The target is a SiaC family regulatory phosphoprotein domain-containing protein from Bacteroidota.

Target sequence: MEPLRIKSAIDTPEVSFDPGTLRFCISGISHPENAKEFYTKLLVWLDEFFEKNQDKQAEPITLDLNFRYINSTSYKYLREVLRKLTVFHKKGFNIQIVWQYQVEDEDLLEEGQILLSLPDIKLNHQFISYE

Starting nanobody, numbered sequentially along the chain: QVQLVESGGGSVQAGGSLRLSCAASGKTSSIGALGWFRQAPGKEREGVAALLTDNGFTYYADSVKGRFTVSLDNAKNTVYLQMNSLKPEDTALYYCAASTRPGVVSLSKKLYDYWGQGTQVTVSA

Modelled complex:
């Protein structure tokens, strides 16, 4: 299965979902003109990945989220990504979320804390601050 | 509030092993993260390894991945740093640090409010 690679642009984040390493990364600024179109690419890729990998790996699948900014529409679709991962977690996939933020950006930390505490999101997660 | 006391430092030949200990006392139930930092002469203090107390998640600097393991004994309120395959560049003063922030781990010293005195590790060729 081919990796999902999307280069960053002015209003869209970089995406690197690598099925070989089990490291799925989204980083940068998310303010797309069409958030549905952008995030649907991620959702479709994830459906294919989990369909083709039903023998559940022992190694964790890590979604690494390193936003500098995320608008409300992108936040909505990110929640859909996390709901999809929650479905597969309940099916026995070993999934963890890493939310990275600059140590001074308390608002971004709070956004991650709220999102990952929502009742429809049941995923192991950690917050990592960096300078 | 929280006191941290490191031990286990010393001198070892390259390729050897050491295990550092950090005993936490005081309001230890308030600790959300524990970390190990090091400072070599003339260098900035850098994060080496850290651990979340609520779920045991560990996070390592790239320079020590696969060689160092951080662990916690909750019964003793003691965090350990097992250092294997030691190299001369691991020579430093090693510090234990604690944060009261729940659910957040970091190799950034800015997260940590409580610090131990440090224990010296010297690795000779």
């Amino acid at each position: 299965m081919e990796p999902l690679r999307i280069k960053s642009a002015i209003d869209t984040p970089e995406v690197s979902f690598d099925p070989g390493t089990l490291r799925f990364c989204i980083s940068g600024i998310s303010h797309p003109e069409n958030a549905k179109e952008f995030y649907t690419k991620l959702l479709v890729w994830l459906d294919e990945f989990f369909e083709k990998n039903q023998d559940k790996q022992a190694e964790p699948i890590t979604l690494d989220l390193n936003f500098r900014y995320i608008n409300s529409t992108s936040y909505k679709y990110l929640r859909e990504v996390l709901r999809k991962l929650t479905v597969f977690h309940k099916k026995g996939f070993n999934i963890q979320i890493v939310w990275q933020y600059q140590v001074e950006d308390e608002d971004l930390l709070e956004e991650g804390q709220i999102l990952l505490s929502l009742p429809d999101i049941k995923l192991n997660h950690q917050f990592i601050s960096y300078e | 509030q929280v006191q941290l006391v490191e031990s286990g430092g010393g001198s070892v030949q390259a390729g050897g092993s050491l295990r550092l200990s950090c005993a936490a006392s005081g309001k230890t139930s308030s600790i959300g993260a524990l970390g190990w930092f090091r400072q070599a002469p003339g260098k900035e203090r850098e994060g080496v390894a850290a651990l979340l107390t609520d779920n045991g998640f560990t996070y390592y600097a790239d320079s020590v991945k696969g060689r160092f393991t951080v662990s916690l004994d909750n019964a003793k309120n003691t965090v350990y740093l097992q250092m294997n395959s030691l190299k001369p560049e691991d020579t430093a003063l090693y510090y234990c640090a604690a944060s009261t922030r729940p659910g957040v781990v970091s190799l950034s010293k800015k997260l940590y409010d409580y610090w131990g005195q440090g224990t010296q590790v010297t690795v000779s060729a």

All structures here are computed, and every gain, loss or tie in binding is a prediction rather than a measurement.

## Step 1: Position 111

Problem: Would L111I be a step backward for this binder?

Solution: No, it is a predicted step forward, and I111 joins the baseline. L111, in CDR3, has no steady contact with the target, while isoleucine just grazes target V103 and S129. Its branched shape may fit this edge of the interface better, though such light contact is a thin explanation.

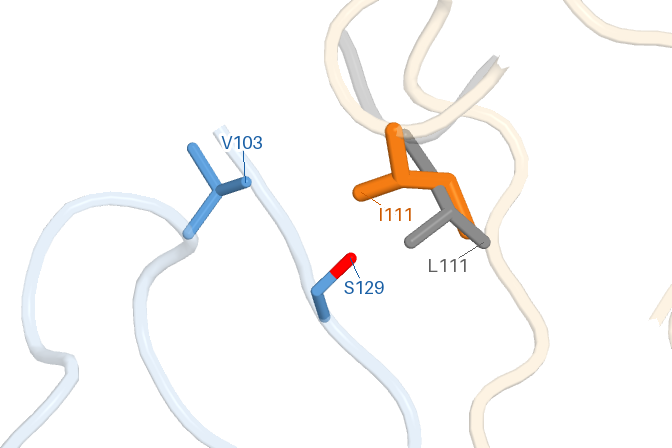
L111I near target V103 and S129, with the old side chain in gray, the new one in orange and the target's residues in blue. In every panel, a dashed line is a polar contact in that particular model; the description keeps to bonds found in a majority of the models.

## Step 2: Position 105

Problem: Is V105H predicted to bind better than the baseline, worse, or the same?

Solution: Far worse, so valine stays. V105 in CDR3 forms backbone hydrogen bonds with target F127 and S129, pairing with that strand while resting against I128. With histidine, no reliable bound structure emerges. A larger, more polar ring may be unable to fit where the backbones meet.

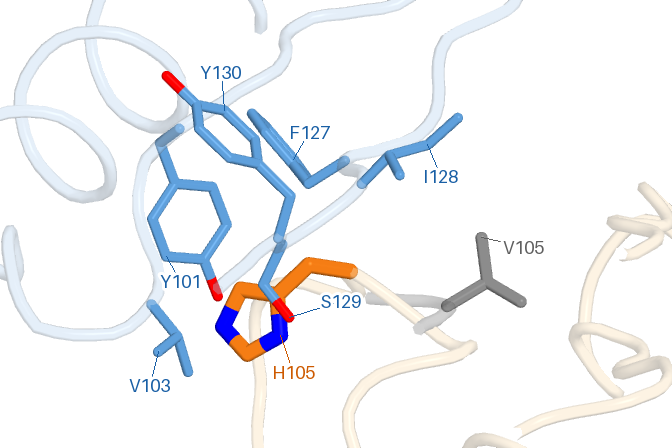
V105H laid onto the earlier design's pose, with target Y101, V103 and F127 through Y130.

## Step 3: Position 103

Problem: What is the expected affinity change for G103R?

Solution: An increase, and R103 is carried forward. The CDR3 glycine offers only a backbone hydrogen bond to target F127. Arginine keeps it, adds a hydrogen bond to the backbone of H125, and lies against H125 and F127. Elsewhere, binder N55 gains a hydrogen bond to target N124, while binder R101 loses one to target Y101. The long side chain probably helps by covering more of the strand.

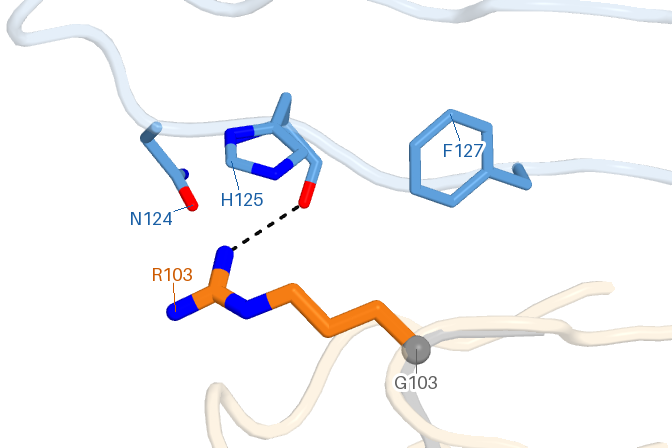
G103R beside target N124, H125 and F127.

## Step 4: Position 101

Problem: Is binding lost with R101A?

Solution: Yes, predicted binding declines sharply, and the substitution is dropped. Binder R101, in CDR3, forms a salt bridge with E106 on a target helix. Alanine is short and uncharged and makes no lasting contact, which suggests that this charge pair matters a good deal.

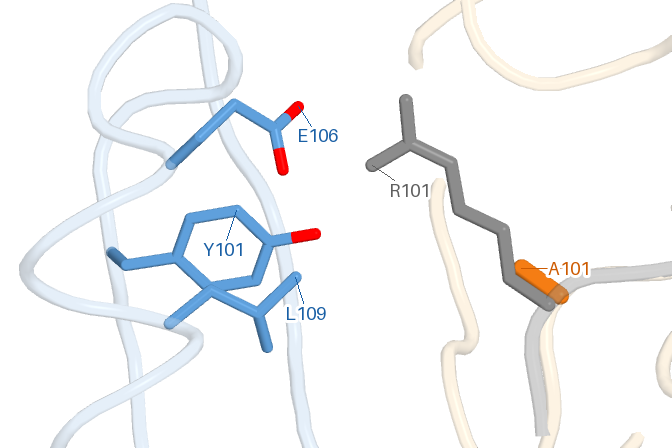
R101A with target Y101, E106 and L109.

## Step 5: Position 57

Problem: Would F57Y set this binder back?

Solution: No, the prediction is more like standing still, and the baseline keeps F57. Either ring at this CDR2 position rests against target Q126 and I128. Tyrosine's extra hydroxyl picks up no hydrogen bond to the target, so the shared ring seems to do the work.

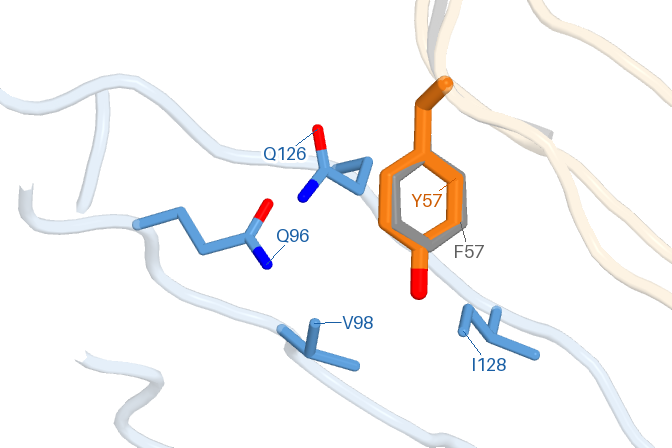
F57Y with target Q96, V98, Q126 and I128.

## Step 6: Position 101

Problem: How does R101H compare with the baseline: better, worse, or the same?

Solution: Predicted binding is worse, so arginine remains. The salt bridge to target E106 disappears, and histidine finds no steady partner. It is shorter than arginine and mostly uncharged at neutral pH, so it probably lacks both the reach and the charge that the glutamate favors.

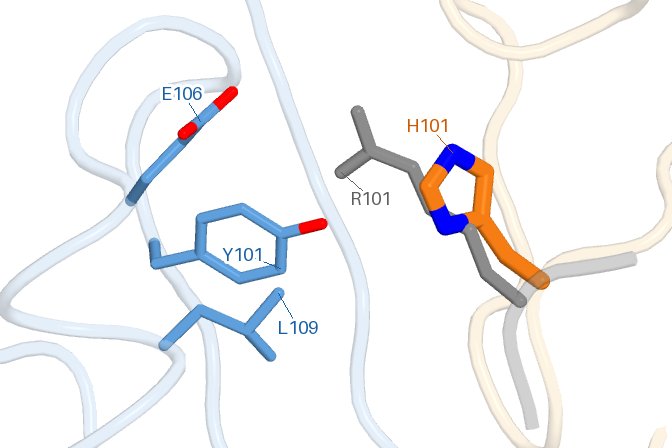
R101H with target Y101, E106 and L109.

## Step 7: Position 106

Problem: What change in affinity is expected from S106T?

Solution: A large decrease, and serine is kept. Binder S106, in CDR3, hydrogen-bonds to target S129, including its backbone. Threonine preserves that bonding and also presses against S129, so the contacts do not explain the drop. Its extra methyl group might crowd the site or strain the loop.

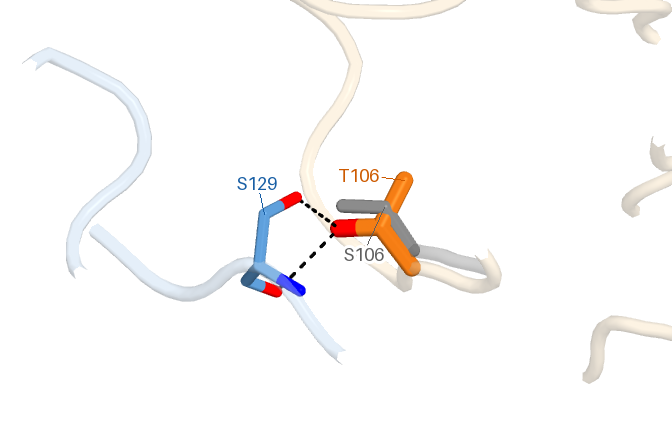
S106T next to target S129.

## Step 8: Position 104

Problem: Does V104A cost the design any binding?

Solution: Yes, computed binding falls steeply, and the baseline is unchanged. Binder V104, in CDR3, nestles against the aromatic residues Y101 and F127 of the target. Alanine only brushes them. Trimming away valine's methyl groups likely leaves a hydrophobic patch underfilled.

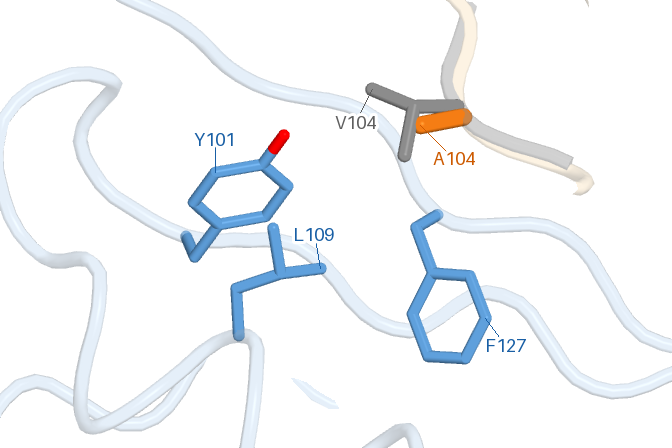
V104A with target Y101, L109 and F127.

## Step 9: Position 108

Problem: Would S108N be a step backward?

Solution: Yes, modelled binding worsens, so S108 stays. This CDR3 serine sits against target E131 and hydrogen-bonds to it, whereas asparagine leans on target V103 instead. Binder S106 also loses its bond to the S129 backbone, and binder K110 loses its contact with target V103 and its salt bridge to E131. The larger side chain seems to unsettle this whole stretch of the loop.

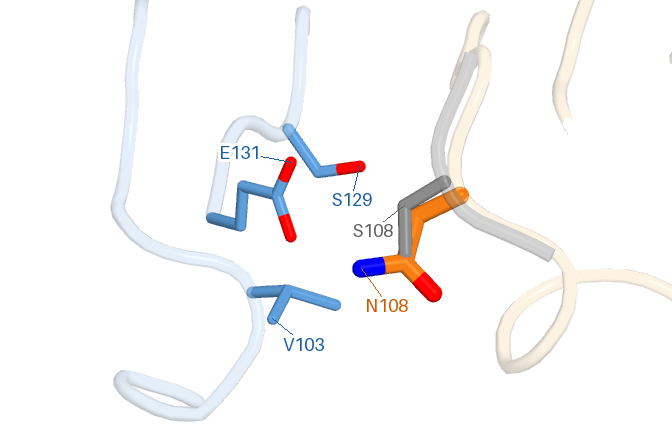
S108N with target V103, S129 and E131.

## Step 10: Position 106

Problem: Is S106K better than the baseline, worse, or the same?

Solution: Far worse in the prediction, and it is discarded. Serine hydrogen-bonds to target S129, but the lysine variant cannot be placed on the target with confidence. Together with the threonine result, this suggests that the site tolerates little beyond serine's size.

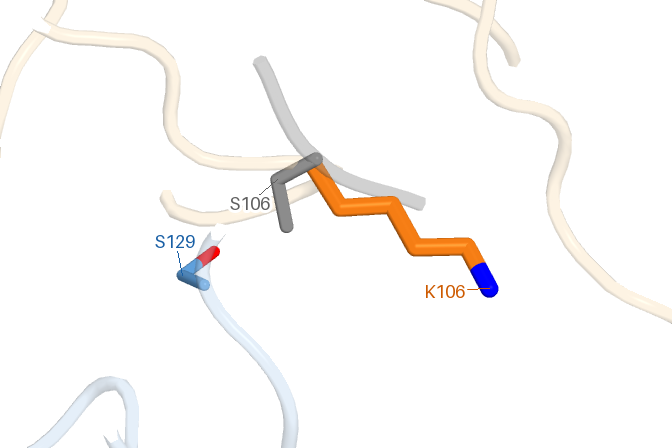
S106K next to target S129.

## Step 11: Position 104

Problem: What is the expected affinity change for V104R?

Solution: A large decrease, so valine holds its place. Arginine trades valine's snug contact with target Y101 and F127 for a hydrogen bond to Y101 and contact with L109. Binder R101 also loses its salt bridge to target E106. A long, charged side chain appears to suit this hydrophobic patch poorly, and may disturb the nearby charge pair.

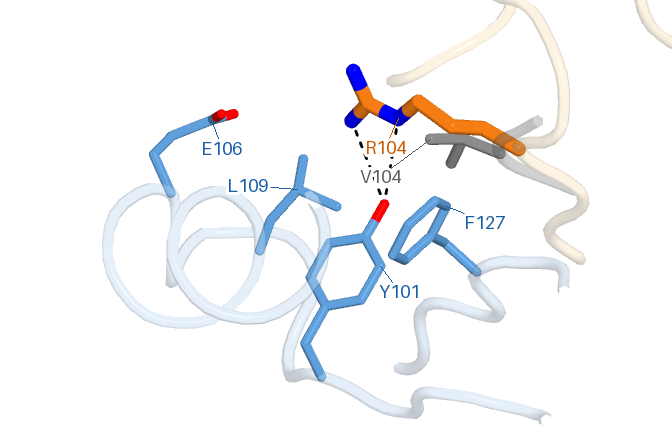
V104R with target Y101, E106, L109 and F127.

## Step 12: Positions 101 and 103

Problem: Is binding lost when R101I and R103G are made together?

Solution: Yes, predicted binding drops sharply, and neither is kept. Isoleucine forms no stable contact to replace the salt bridge with target E106. Glycine retains the backbone bond to target F127 but gives up arginine's side-chain contacts with H125 and F127, and binder N55 loses its bond to target N124. Earlier steps suggest that both substitutions hurt, but their shares cannot be separated here.

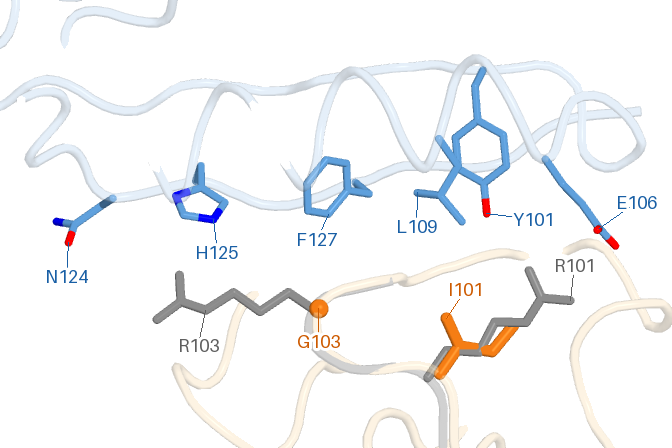
R101I and R103G with target Y101, E106, L109, N124, H125 and F127.

## Step 13: Position 52

Problem: Would L52I move this binder backward?

Solution: No, it is predicted to move it forward, and I52 enters the baseline. Leucine and isoleucine both lie against target Q126 from this CDR2 position, so the contacts do not account for the gain. Branching closer to the backbone may subtly improve the fit.

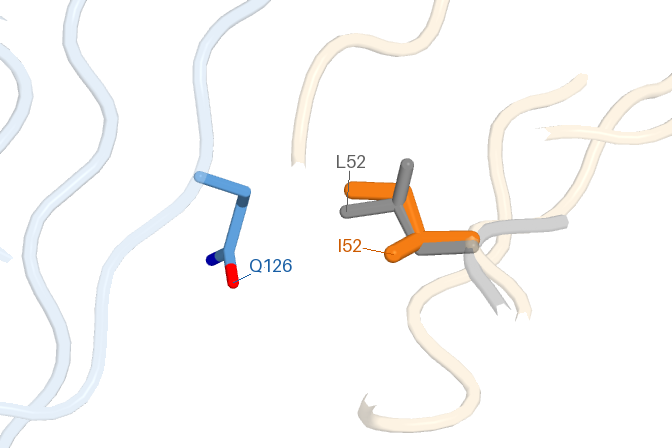
L52I beside target Q126.

## Step 14: Position 110

Problem: Does K110L come out better than the baseline, worse, or the same?

Solution: About the same in predicted binding, and lysine is retained. K110, in CDR3, lies against target V103 and E131 and forms salt bridges with target E104 and E131. Leucine keeps the packing without the charge. Meanwhile, binder S106 settles against target S129, and binder N55 loses its bond to target N124. These salt bridges to target loops seem dispensable, perhaps because water competes for them.

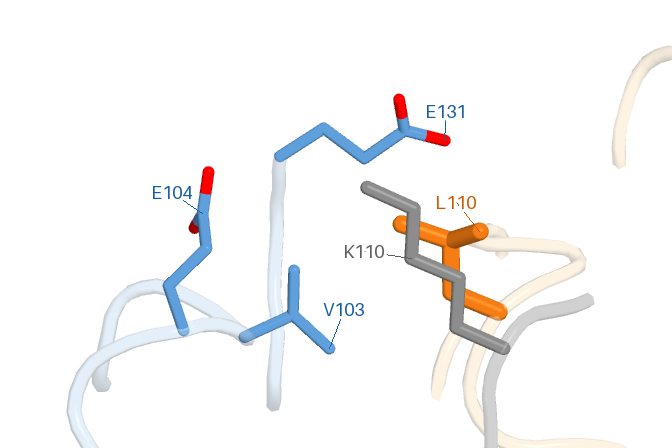
K110L with target V103, E104 and E131.

## Step 15: Positions 108 and 111

Problem: What affinity change is expected from S108H combined with I111L?

Solution: A large decrease, so both are rejected. Histidine still touches target E131 but lacks serine's hydrogen bond to it. Leucine skims target Y101 and S129 where isoleucine skims V103 and S129, and binder F57 gains contact with target V98. The missing bond fits the S108N result, but the pair also undoes step 1, so neither substitution can take all the blame.

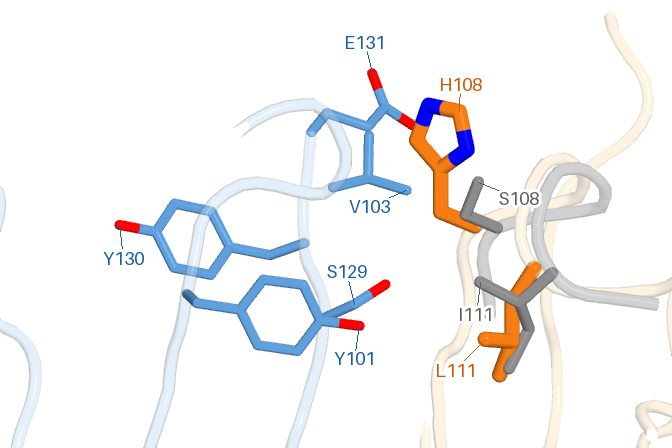
S108H and I111L with target Y101, V103, S129, Y130 and E131.

## Step 16: Position 59

Problem: Is binding lost with Y59R?

Solution: Yes, a steep decline is predicted, and tyrosine stays for this step. Y59, in CDR2, rests on target I128, while arginine makes only glancing contact with I128 and S129. Binder N55 also loses its bond to target N124. A positive charge may be unwelcome beside the hydrophobic I128.

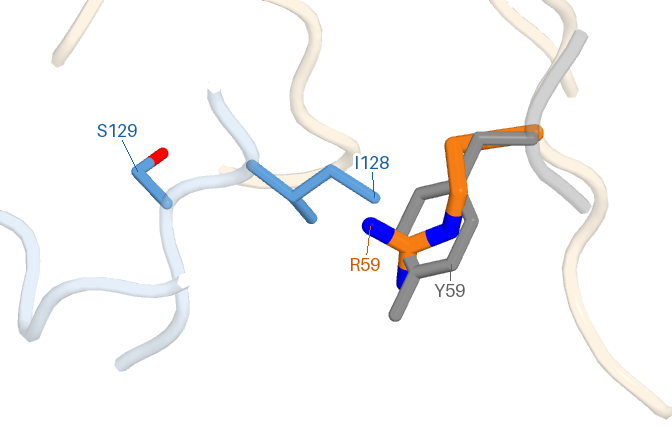
Y59R with target I128 and S129.

## Step 17: Positions 59 and 101

Problem: Would Y59I together with R101K be a step backward?

Solution: No, the pair is a predicted step forward, and both are adopted. Lysine preserves the salt bridge to target E106, and binder V104 gains contact with target L109. Isoleucine only grazes target I128, where tyrosine sits firmly, which hints that the trouble with Y59R lies in arginine itself more than in lost packing. Neither substitution is tested alone, so the credit belongs to the pair.

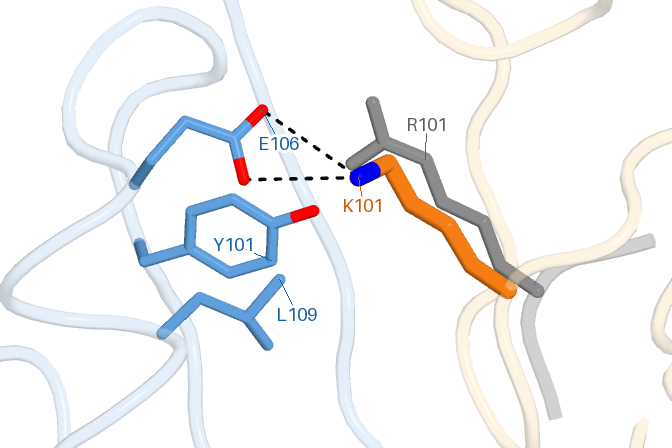
R101K with target Y101, E106 and L109.

## What the predictions favor

The best design carries L52I, Y59I, R101K, G103R and L111I. It is predicted to bind far better than the starting nanobody, with a confidently modelled interface.

Final sequence: QVQLVESGGGSVQAGGSLRLSCAASGKTSSIGALGWFRQAPGKEREGVAALITDNGFTIYADSVKGRFTVSLDNAKNTVYLQMNSLKPEDTALYYCAASTKPRVVSLSKKIYDYWGQGTQVTVSA

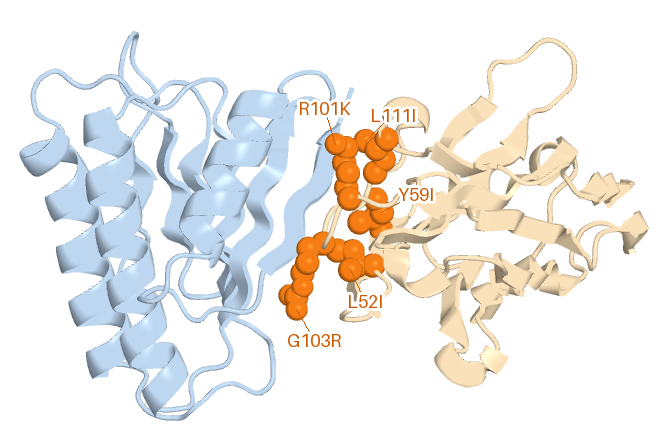
The final complex, with the target in pale blue, the binder in pale orange and the side chains that differ from the start as orange spheres.

The predictions favor a CDR3 that pairs with the target's H125 to S129 strand through the backbones of binder positions 103 and 105. Arginine at 103 adds a hold on target H125 and F127, and valine suits 105 far better than histidine. Binder position 104 favors a compact hydrophobe, valine, against target Y101, L109 and F127. Position 101 favors a long, positive side chain, lysine or arginine, for target E106. Small serines at binder positions 106 and 108 supply hydrogen bonds to target S129 and E131.

Around this core, CDR2 covers target Q126 and I128 with isoleucine at 52, a hydrogen-bonding asparagine at 55 and either phenylalanine or tyrosine at 57. Isoleucine is favored over leucine at 111, and position 110 accepts lysine or leucine.

The changes to avoid, on these predictions, are removing the charge at binder position 101, shrinking or charging 104, enlarging 105, 106 or 108, and placing arginine at 59.